Mutating a minibinder against a Pseudonocardiaceae lipoprotein

The target is a lipoprotein from Pseudonocardiaceae.

Target sequence: MAATVALVLAGAPAATAAPESVTKELHIEYGASVFHGTVTFSNRTVTIDGTLHAVGCRFIWGDSYAKSNYLGSGSSKQHCNKNHPIHVPVPADVAGGATLLKVFLDAPGAGQGHTEKWVYRDF

Starting minibinder: VKKINNIIVPEKGVKDAKEVLKILKKDFKKVKAVYDYSSGALRITLFASEKDLIKVLKKRGYKVEKKSDQKLVVTLPDGKKITFHIIPND

Predicted complex (target, then binder):
């Protein structure tokens, strides 16, 4: 009854498996523009999902890292003066995936500014 | 024909992209580029079609592979590869 399986079942599958993914909340403001959503650290990918409120032309950019090692980049399209759903997959093609995503609420064009947030998988 | 006005080269490719940027400035009239120290990326404004960009790069001896709607991989004559991220309007 108590000896049986309940103890083993509760421990075995969950105790031996790492999480499939880790999701973090993300909020970025750049002037009147706002991004609100999530960053999901998966096996070999980090994904940015949410909504961009663009005042002016804006896009979302991400750079993924394993510790200090750059892995890959991804970007949305740019959206101007609208709210638009965002889905940005960022490559992280190494064993264990990325531990850091640098996310930018960005403006198009050379010399334009942005706001940067660092999202850590483990913190 | 849509014109490209936003290209980003992530930090990994910036050193090799400086050579390519010189060629872009010779072959296109309105090229502006700025290093973004916070991202480590090279940000390029280029007022030309993607087709014209690819044509110029191939003429100059680069190999160009379109990986997706927003990614061009440019292979230099020495075999080094640079990813150009194209940031189009929605």
């Amino acid at each position: 009854m108590a000896a049986t399986v309940a103890l083993v079942l509760a421990g075995a599958p969950a105790a031996t498996a790492a999480p499939e993914s880790v999701t973090k909340e993300l909020h970025i403001e750049y002037g009147a523009s706002v991004f609100h959503g999530t960053v999901t650290f998966s096996n070999r990918t980090v994904t940015i999902d949410g909504t961009l409120h663009a005042v002016g032309c804006r896009f979302i950019w991400g750079d993924s890292y394993a510790k200090s090692n750059y892995l890959g980049s991804g970007s949305s399209k740019q959206h101007c003066n609208k709210n638009h759903p965002i889905h940005v997959p960022v490559p992280a093609d190494v064993a264990g995936g990325a531990t850091l995503l640098k996310v930018f609420l960005d403006a198009p064009g050379a010399g334009q500014g942005h706001t940067e947030k660092w999202v850590y998988r483990d913190f | 024909v849509k014109k490209i006005n936003n290209i980003i080269v992530p930090e990994k490719g910036v050193k090799d992209a400086k050579e390519v940027l010189k060629i872009l400035k010779k072959d296109f009239k309105k090229v502006k580029a700025v290093y973004d120290y916070s991202s480590g990326a090279l940000r390029i404004t280029l007022f030309a079609s993607e087709k014209d960009l690819i044509k110029v790069l191939k003429k100059r001896g680069y190999k160009v592979e379109k990986k997706s709607d927003q990614k061009l991989v440019v292979t230099l004559p020495d075999g080094k590869k640079i990813t150009f991220h194209i940031i189009p309007n929605d």

Every structure and binding outcome here was computed, not measured.

The first trial was Ile87Tyr, and predicted affinity fell sharply. The binder's loop residue Ile87 had rested against target Phe59 and Trp61, whereas the mutant could not be placed reliably. A large ring with a polar tip may fit that aromatic patch poorly.

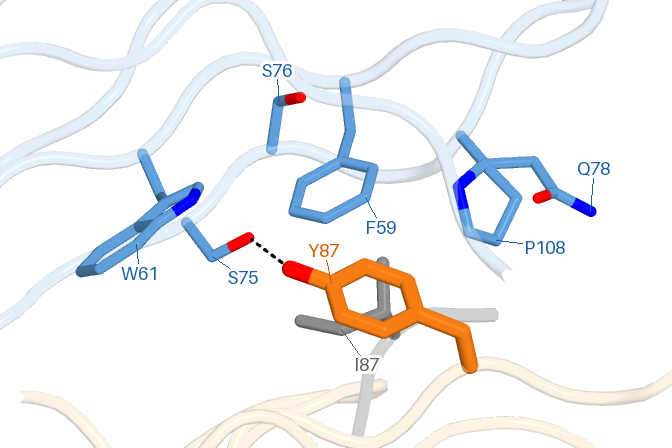
Ile87Tyr near target Phe59 and Trp61, with the old side chain gray, the new one orange and target residues blue. Throughout, dashed lines are the polar contacts of just the one model drawn; some don't hold up in repeat predictions, and the text doesn't count them.

With Asp36Thr + Gln70Leu, modelled binding appeared greatly diminished. Binder Asp36, on strand 2, had hydrogen-bonded to target His114, and loop residue Gln70 to the backbone of target Ser76. Neither replacement kept its bond, and binder Glu11 also let go of target Tyr65.

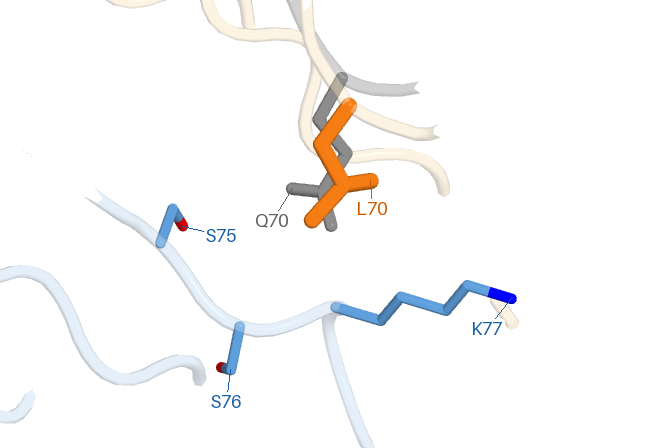
Gln70Leu beside target Ser75, Ser76 and Lys77.

Following Val34Pro + Pro88Glu, predicted binding was reduced. Binder position 34 lost its hold on target Ala110 and Gly111, and proline generally suits strands badly. Binder Glu88 kept the backbone bond to target Gln78 but not the proline's packing against target Lys77. Either change could be responsible.

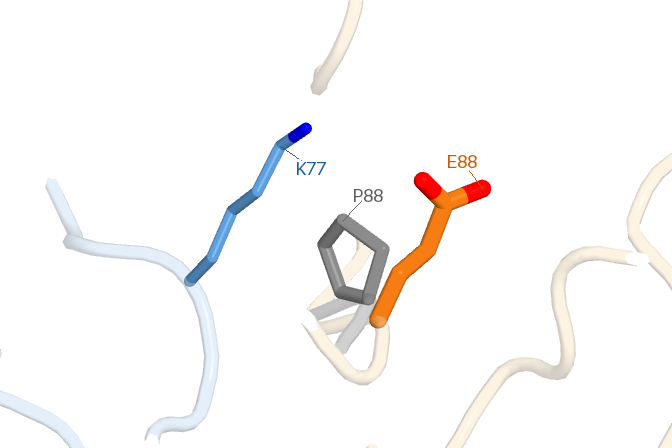
Pro88Glu beside target Lys77.

Predicted affinity after Lys32Arg was lower. On binder strand 2, arginine still leaned on target Ala110 and added a hydrogen bond to its backbone. Binder Glu11 lost its bond to target Tyr65, but the local contacts do not explain the drop.

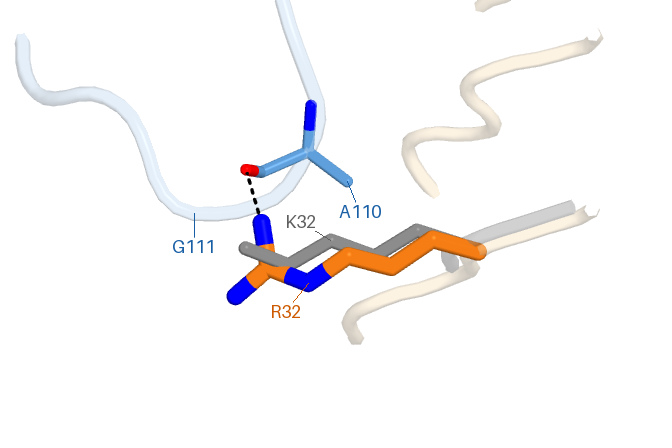
Lys32Arg near target Ala110 and Gly111.

In the presence of Ile8Met + Asp36Tyr + Arg43His + Gln70Arg, modelled binding appeared far weaker. No dependable complex emerged. The set replaced three polar contact makers at once, including binder Arg43 on strand 3, which had formed a salt bridge with target Asp106.

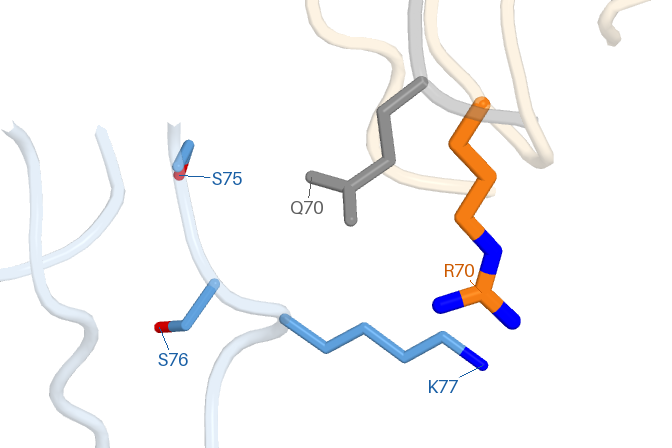
Gln70Arg, laid onto the earlier design's pose, near target Ser75, Ser76 and Lys77.

Following Arg43Trp alone, predicted binding was reduced. The tryptophan spread over target Phe59, Asp106 and the Pro108 to Ala110 loop, but could not form the salt bridge. Broader packing apparently did not compensate for the lost charge pair.

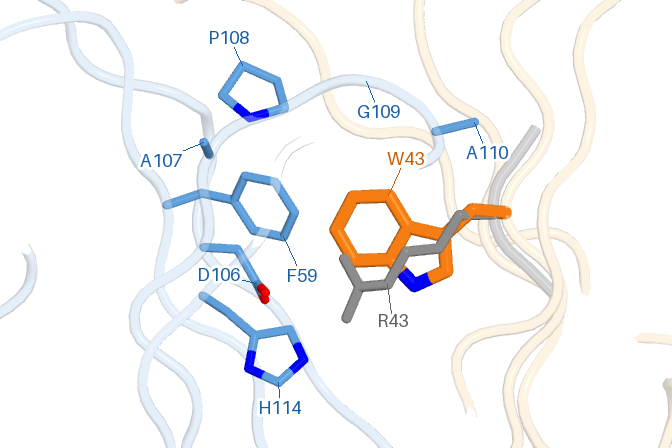
Arg43Trp among target Phe59, Asp106, Pro108, Gly109 and Ala110.

Predicted affinity after Ile8Met + Asp36Glu + Thr45Met + Gln70Glu was about the same. Binder Met8, on strand 1, covered target Phe59 and Trp61 as isoleucine had. Binder Met45 traded a hydrogen bond to the target's Ala110 backbone for packing on its Pro108, and neither glutamate found a steady partner. The binder shifted and its Tyr35 bonded to target His114, perhaps offsetting the losses.

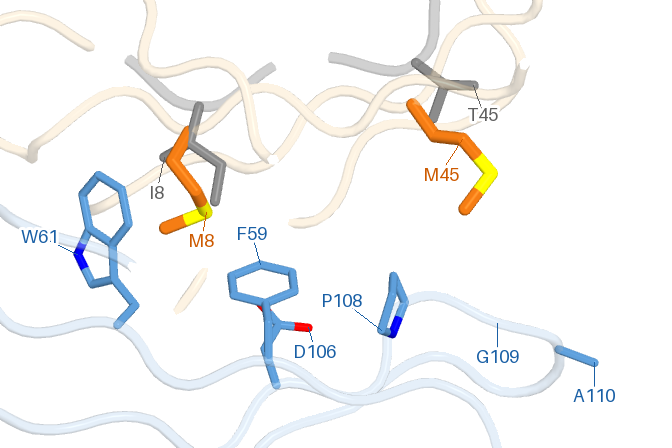
Ile8Met and Thr45Met with target Phe59, Trp61, Pro108 and Ala110.

With Ile8Lys + Asp36Asn + Arg43Ala + Pro88Val, modelled binding appeared severely diminished. The binder had no trustworthy placement. Putting a charge where Ile8 had met two target aromatic rings, while removing the bridge to target Asp106, may have been too much.

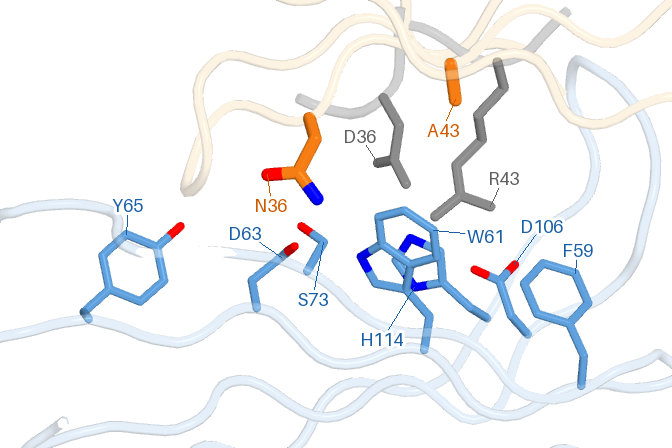
Asp36Asn and Arg43Ala, laid onto the earlier design's pose, near target Asp106 and His114.

Following Glu11Val + Ala41Arg + Thr45Met + Gln70Glu, predicted binding was enhanced, and this became the working design. On binder strand 3, Ala41 had made no lasting contact, but Arg41 lay against target Trp61 and Phe104 and formed a second salt bridge to target Asp106. Arginine suits such a site, with a flat group to lay on rings and a charge for the acid. Binder Arg43 gained bonds to the backbone of target Ala107 and Gly109, Met45 touched target Gly109 and Ala110, and Glu70 touched target Ser75. Binder Val11 gave up target Tyr65 and Tyr70. Arg41 is the likeliest contributor, though it was not tested alone.

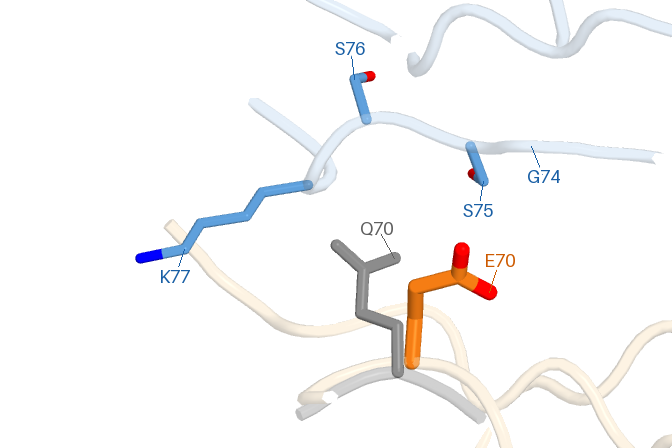
Gln70Glu beside target Gly74, Ser75, Ser76 and Lys77.

Predicted affinity after Ile87Phe was reduced. The ring kept target Phe59 and reached Gln78 and Pro108, but left Trp61. The binder's Pro88 and Asp90 lost their backbone bonds to target Gln78, suggesting that a bulky residue here unseats the binder's tail.

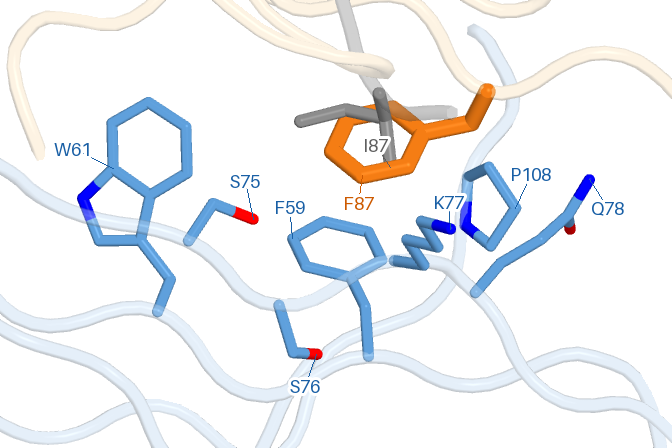
Ile87Phe among target Phe59, Trp61, Gln78 and Pro108.

In the presence of Arg41Gln + Arg43Trp, modelled binding appeared much weaker. Both of the binder's positive partners for target Asp106 were gone, a plausible reason why no reliable complex formed.

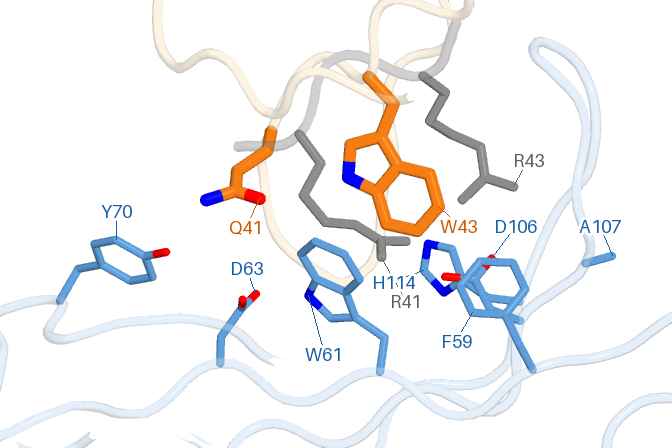
Arg41Gln and Arg43Trp, laid onto the earlier design's pose, near target Phe59, Trp61 and Asp106.

Following Pro10Lys + Ala33Ile + Arg43Ile + Glu70Ser, predicted binding was essentially unaltered, and the working design stayed. Binder Ile43 only grazed the target loop that arginine had bonded to, and Ile33 and Ser70 made no steady contact. In the binder's loop, Lys10 exchanged target Trp61 for Tyr70 and a salt bridge to Asp63. That bridge, with Arg41 still present, may have covered for Arg43.

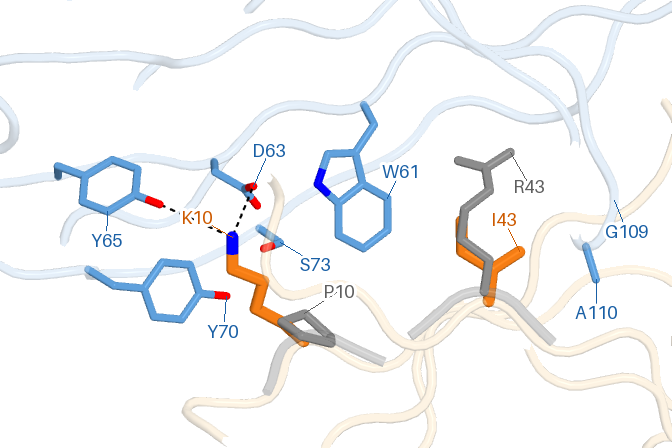
Pro10Lys and Arg43Ile with target Asp63, Tyr70, Gly109 and Ala110.

Predicted affinity after Arg43Trp + Glu70Asp + His85Ser + Ile87Met was far lower. Tryptophan again replaced polar bonds with packing, and binder Asp70 barely reached the target. On binder strand 6, Ser85 kept target Trp61 but lost Ser73, while Met87 kept only target Phe59. The binder shifted, and its Pro88 lost the backbone bond to target Gln78.

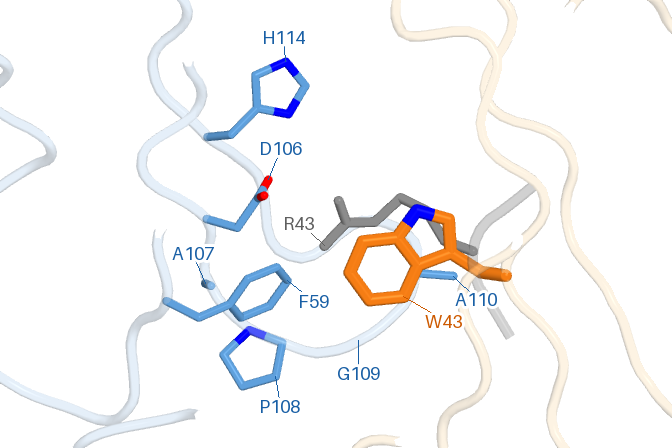
Arg43Trp near target Phe59, Asp106, Pro108, Gly109 and Ala110.

With Val11Glu, modelled binding appeared enhanced, and the mutation joined the working design. This reversion in binder helix 1 restored the hydrogen bond to target Tyr65, which valine cannot make. The neighboring binder residues Pro10 and Lys12 also settled back onto target Tyr70. The earlier gain had probably come despite Glu11Val.

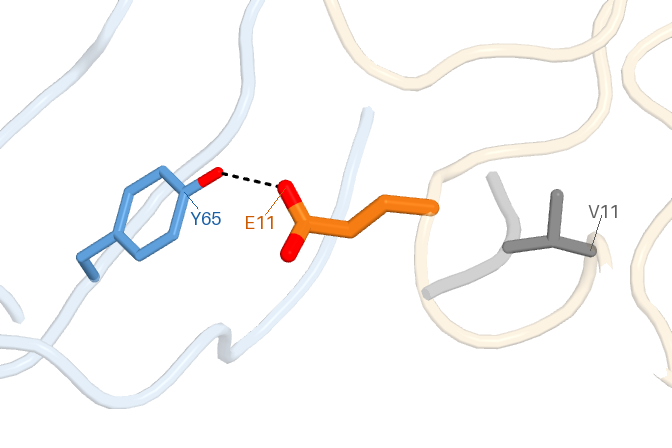
Val11Glu beside target Tyr65.

Following Lys12Pro + Met45Thr, predicted binding was enhanced, and both were carried forward. Binder Pro12 rested on target Tyr70 as lysine had, and may stiffen the start of the helix. Binder Thr45 swapped methionine's packing for its original hydrogen bond to the backbone of target Ala110. The trial cannot say which mattered more.

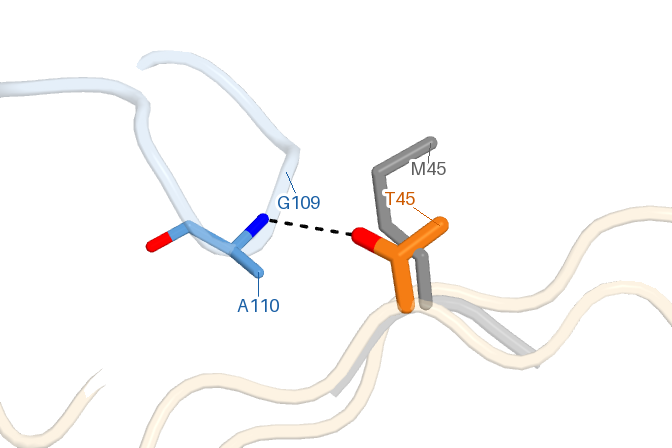
Met45Thr beside target Gly109 and Ala110.

Predicted affinity after Asp36Leu was reduced. Leucine could not hydrogen-bond to target His114 and found no other partner, and binder Thr45 and Glu70 lost their bonds to the target backbone. A polar residue seems preferable here, although the Asp36Glu combination had tolerated losing this bond.

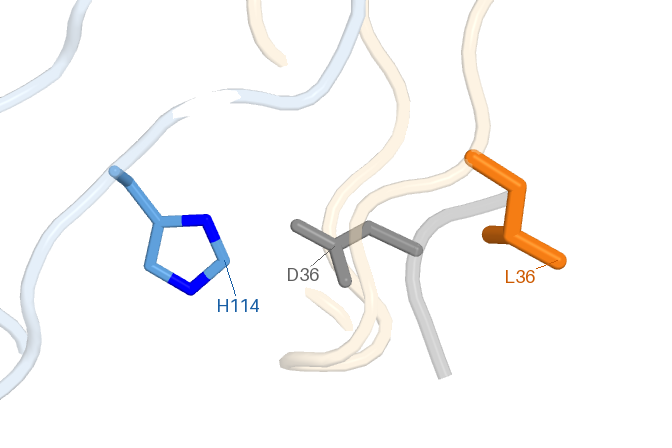
Asp36Leu beside target His114.

In the presence of Arg41Asp + Arg43Glu + Thr45Ile + His85Arg, modelled binding appeared drastically diminished. There was no credible placement to inspect. Two acids replaced the arginines facing target Asp106, probably turning attraction into repulsion, though the other mutations may have contributed.

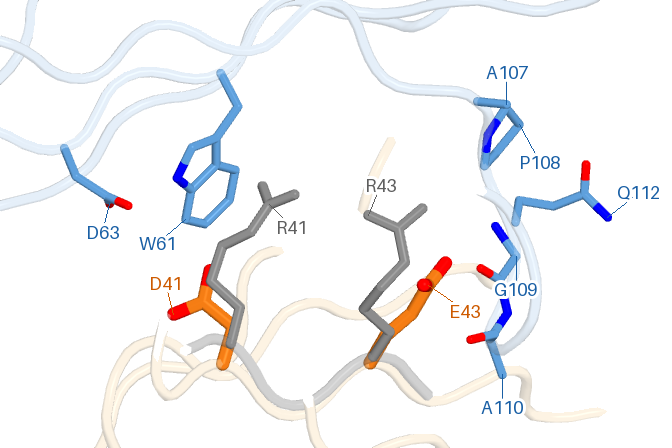
Arg41Asp and Arg43Glu, laid onto the earlier design's pose, near target Trp61, Asp63 and Ala107.

Following Ala33Val + Asp36Asn + Arg43Val + Asn89Leu, predicted binding was greatly reduced. Binder Asn36 kept the bond to target His114, and position 33 remained marginal. Binder Val43 touched target Phe59 and Pro108 but made none of arginine's polar bonds, and Leu89 lost the hydrogen bond to target Gln78. The binder shifted, pulling its Ile8 off target Phe59 and Trp61.

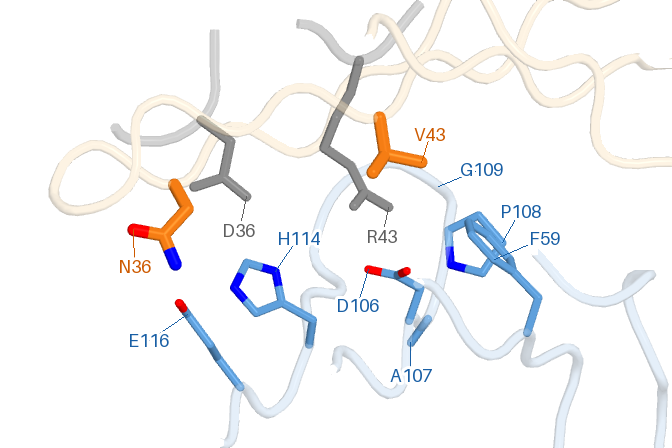
Asp36Asn and Arg43Val with target Phe59, Asp106, Pro108 and His114.

Predicted affinity after Lys32Gly + Asp36Glu + Arg41Asp + Glu70Arg was much lower, and the complex could not be modelled with confidence. Binder Lys32 had hardly touched the target, whereas Glu70 had bonded to the backbone of target Ser75. The acid replacing Arg41 beside target Asp106 is a natural suspect, but was not isolated.

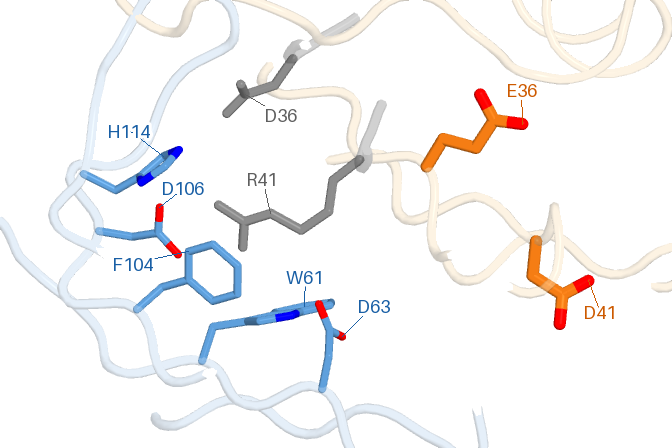
Asp36Glu and Arg41Asp, laid onto the earlier design's pose, near target Trp61, Phe104, Asp106 and His114.

The best design overall was the one reached with Lys12Pro + Met45Thr. After the two reversions, it differed from the start by Lys12Pro + Ala41Arg + Gln70Glu. It had a confidently modelled interface and was predicted to bind far better than the starting design.

Final minibinder: VKKINNIIVPEPGVKDAKEVLKILKKDFKKVKAVYDYSSGRLRITLFASEKDLIKVLKKRGYKVEKKSDEKLVVTLPDGKKITFHIIPND

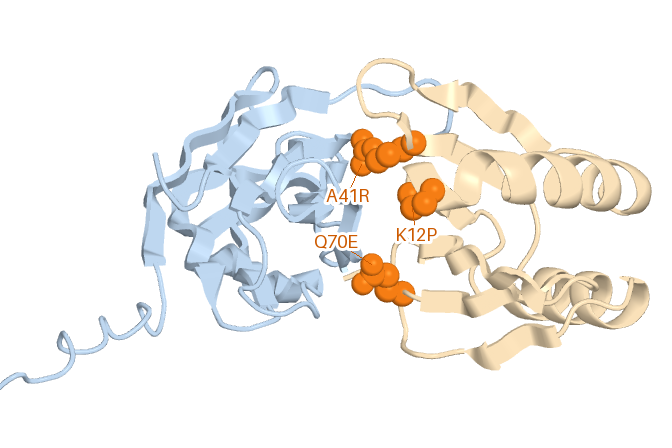
The whole final complex, with the target pale blue, the binder pale orange and side chains that differ from the start as orange spheres.

Against this target, the predictions favor arginines at binder positions 41 and 43, both pairing with target Asp106. The first also lies on target Trp61 and Phe104, and the second bonds to the backbone at target Ala107 and Gly109. Arg43 was dispensable only in a combination that kept Arg41 and added a salt bridge elsewhere. Target Phe59 and Trp61 are best covered by aliphatic side chains, with isoleucine at binder position 87 and isoleucine or perhaps methionine at 8, next to the binder's Pro10 and His85.

Around that center, the predictions favor hydrogen-bonding side chains: binder Glu11 for target Tyr65, Asp36 for target His114 and, less certainly, Thr45 and Glu70 for the target backbone at Ala110 and Ser75. Binder Pro12 can rest on target Tyr70, and the binder's tail from Pro88 to Asp90 should stay seated along target Gln78, His79 and Lys82. The predictions argue against aromatic rings at binder positions 43 and 87, leucine at 36, and combinations that remove Arg41 or bring acids up to target Asp106.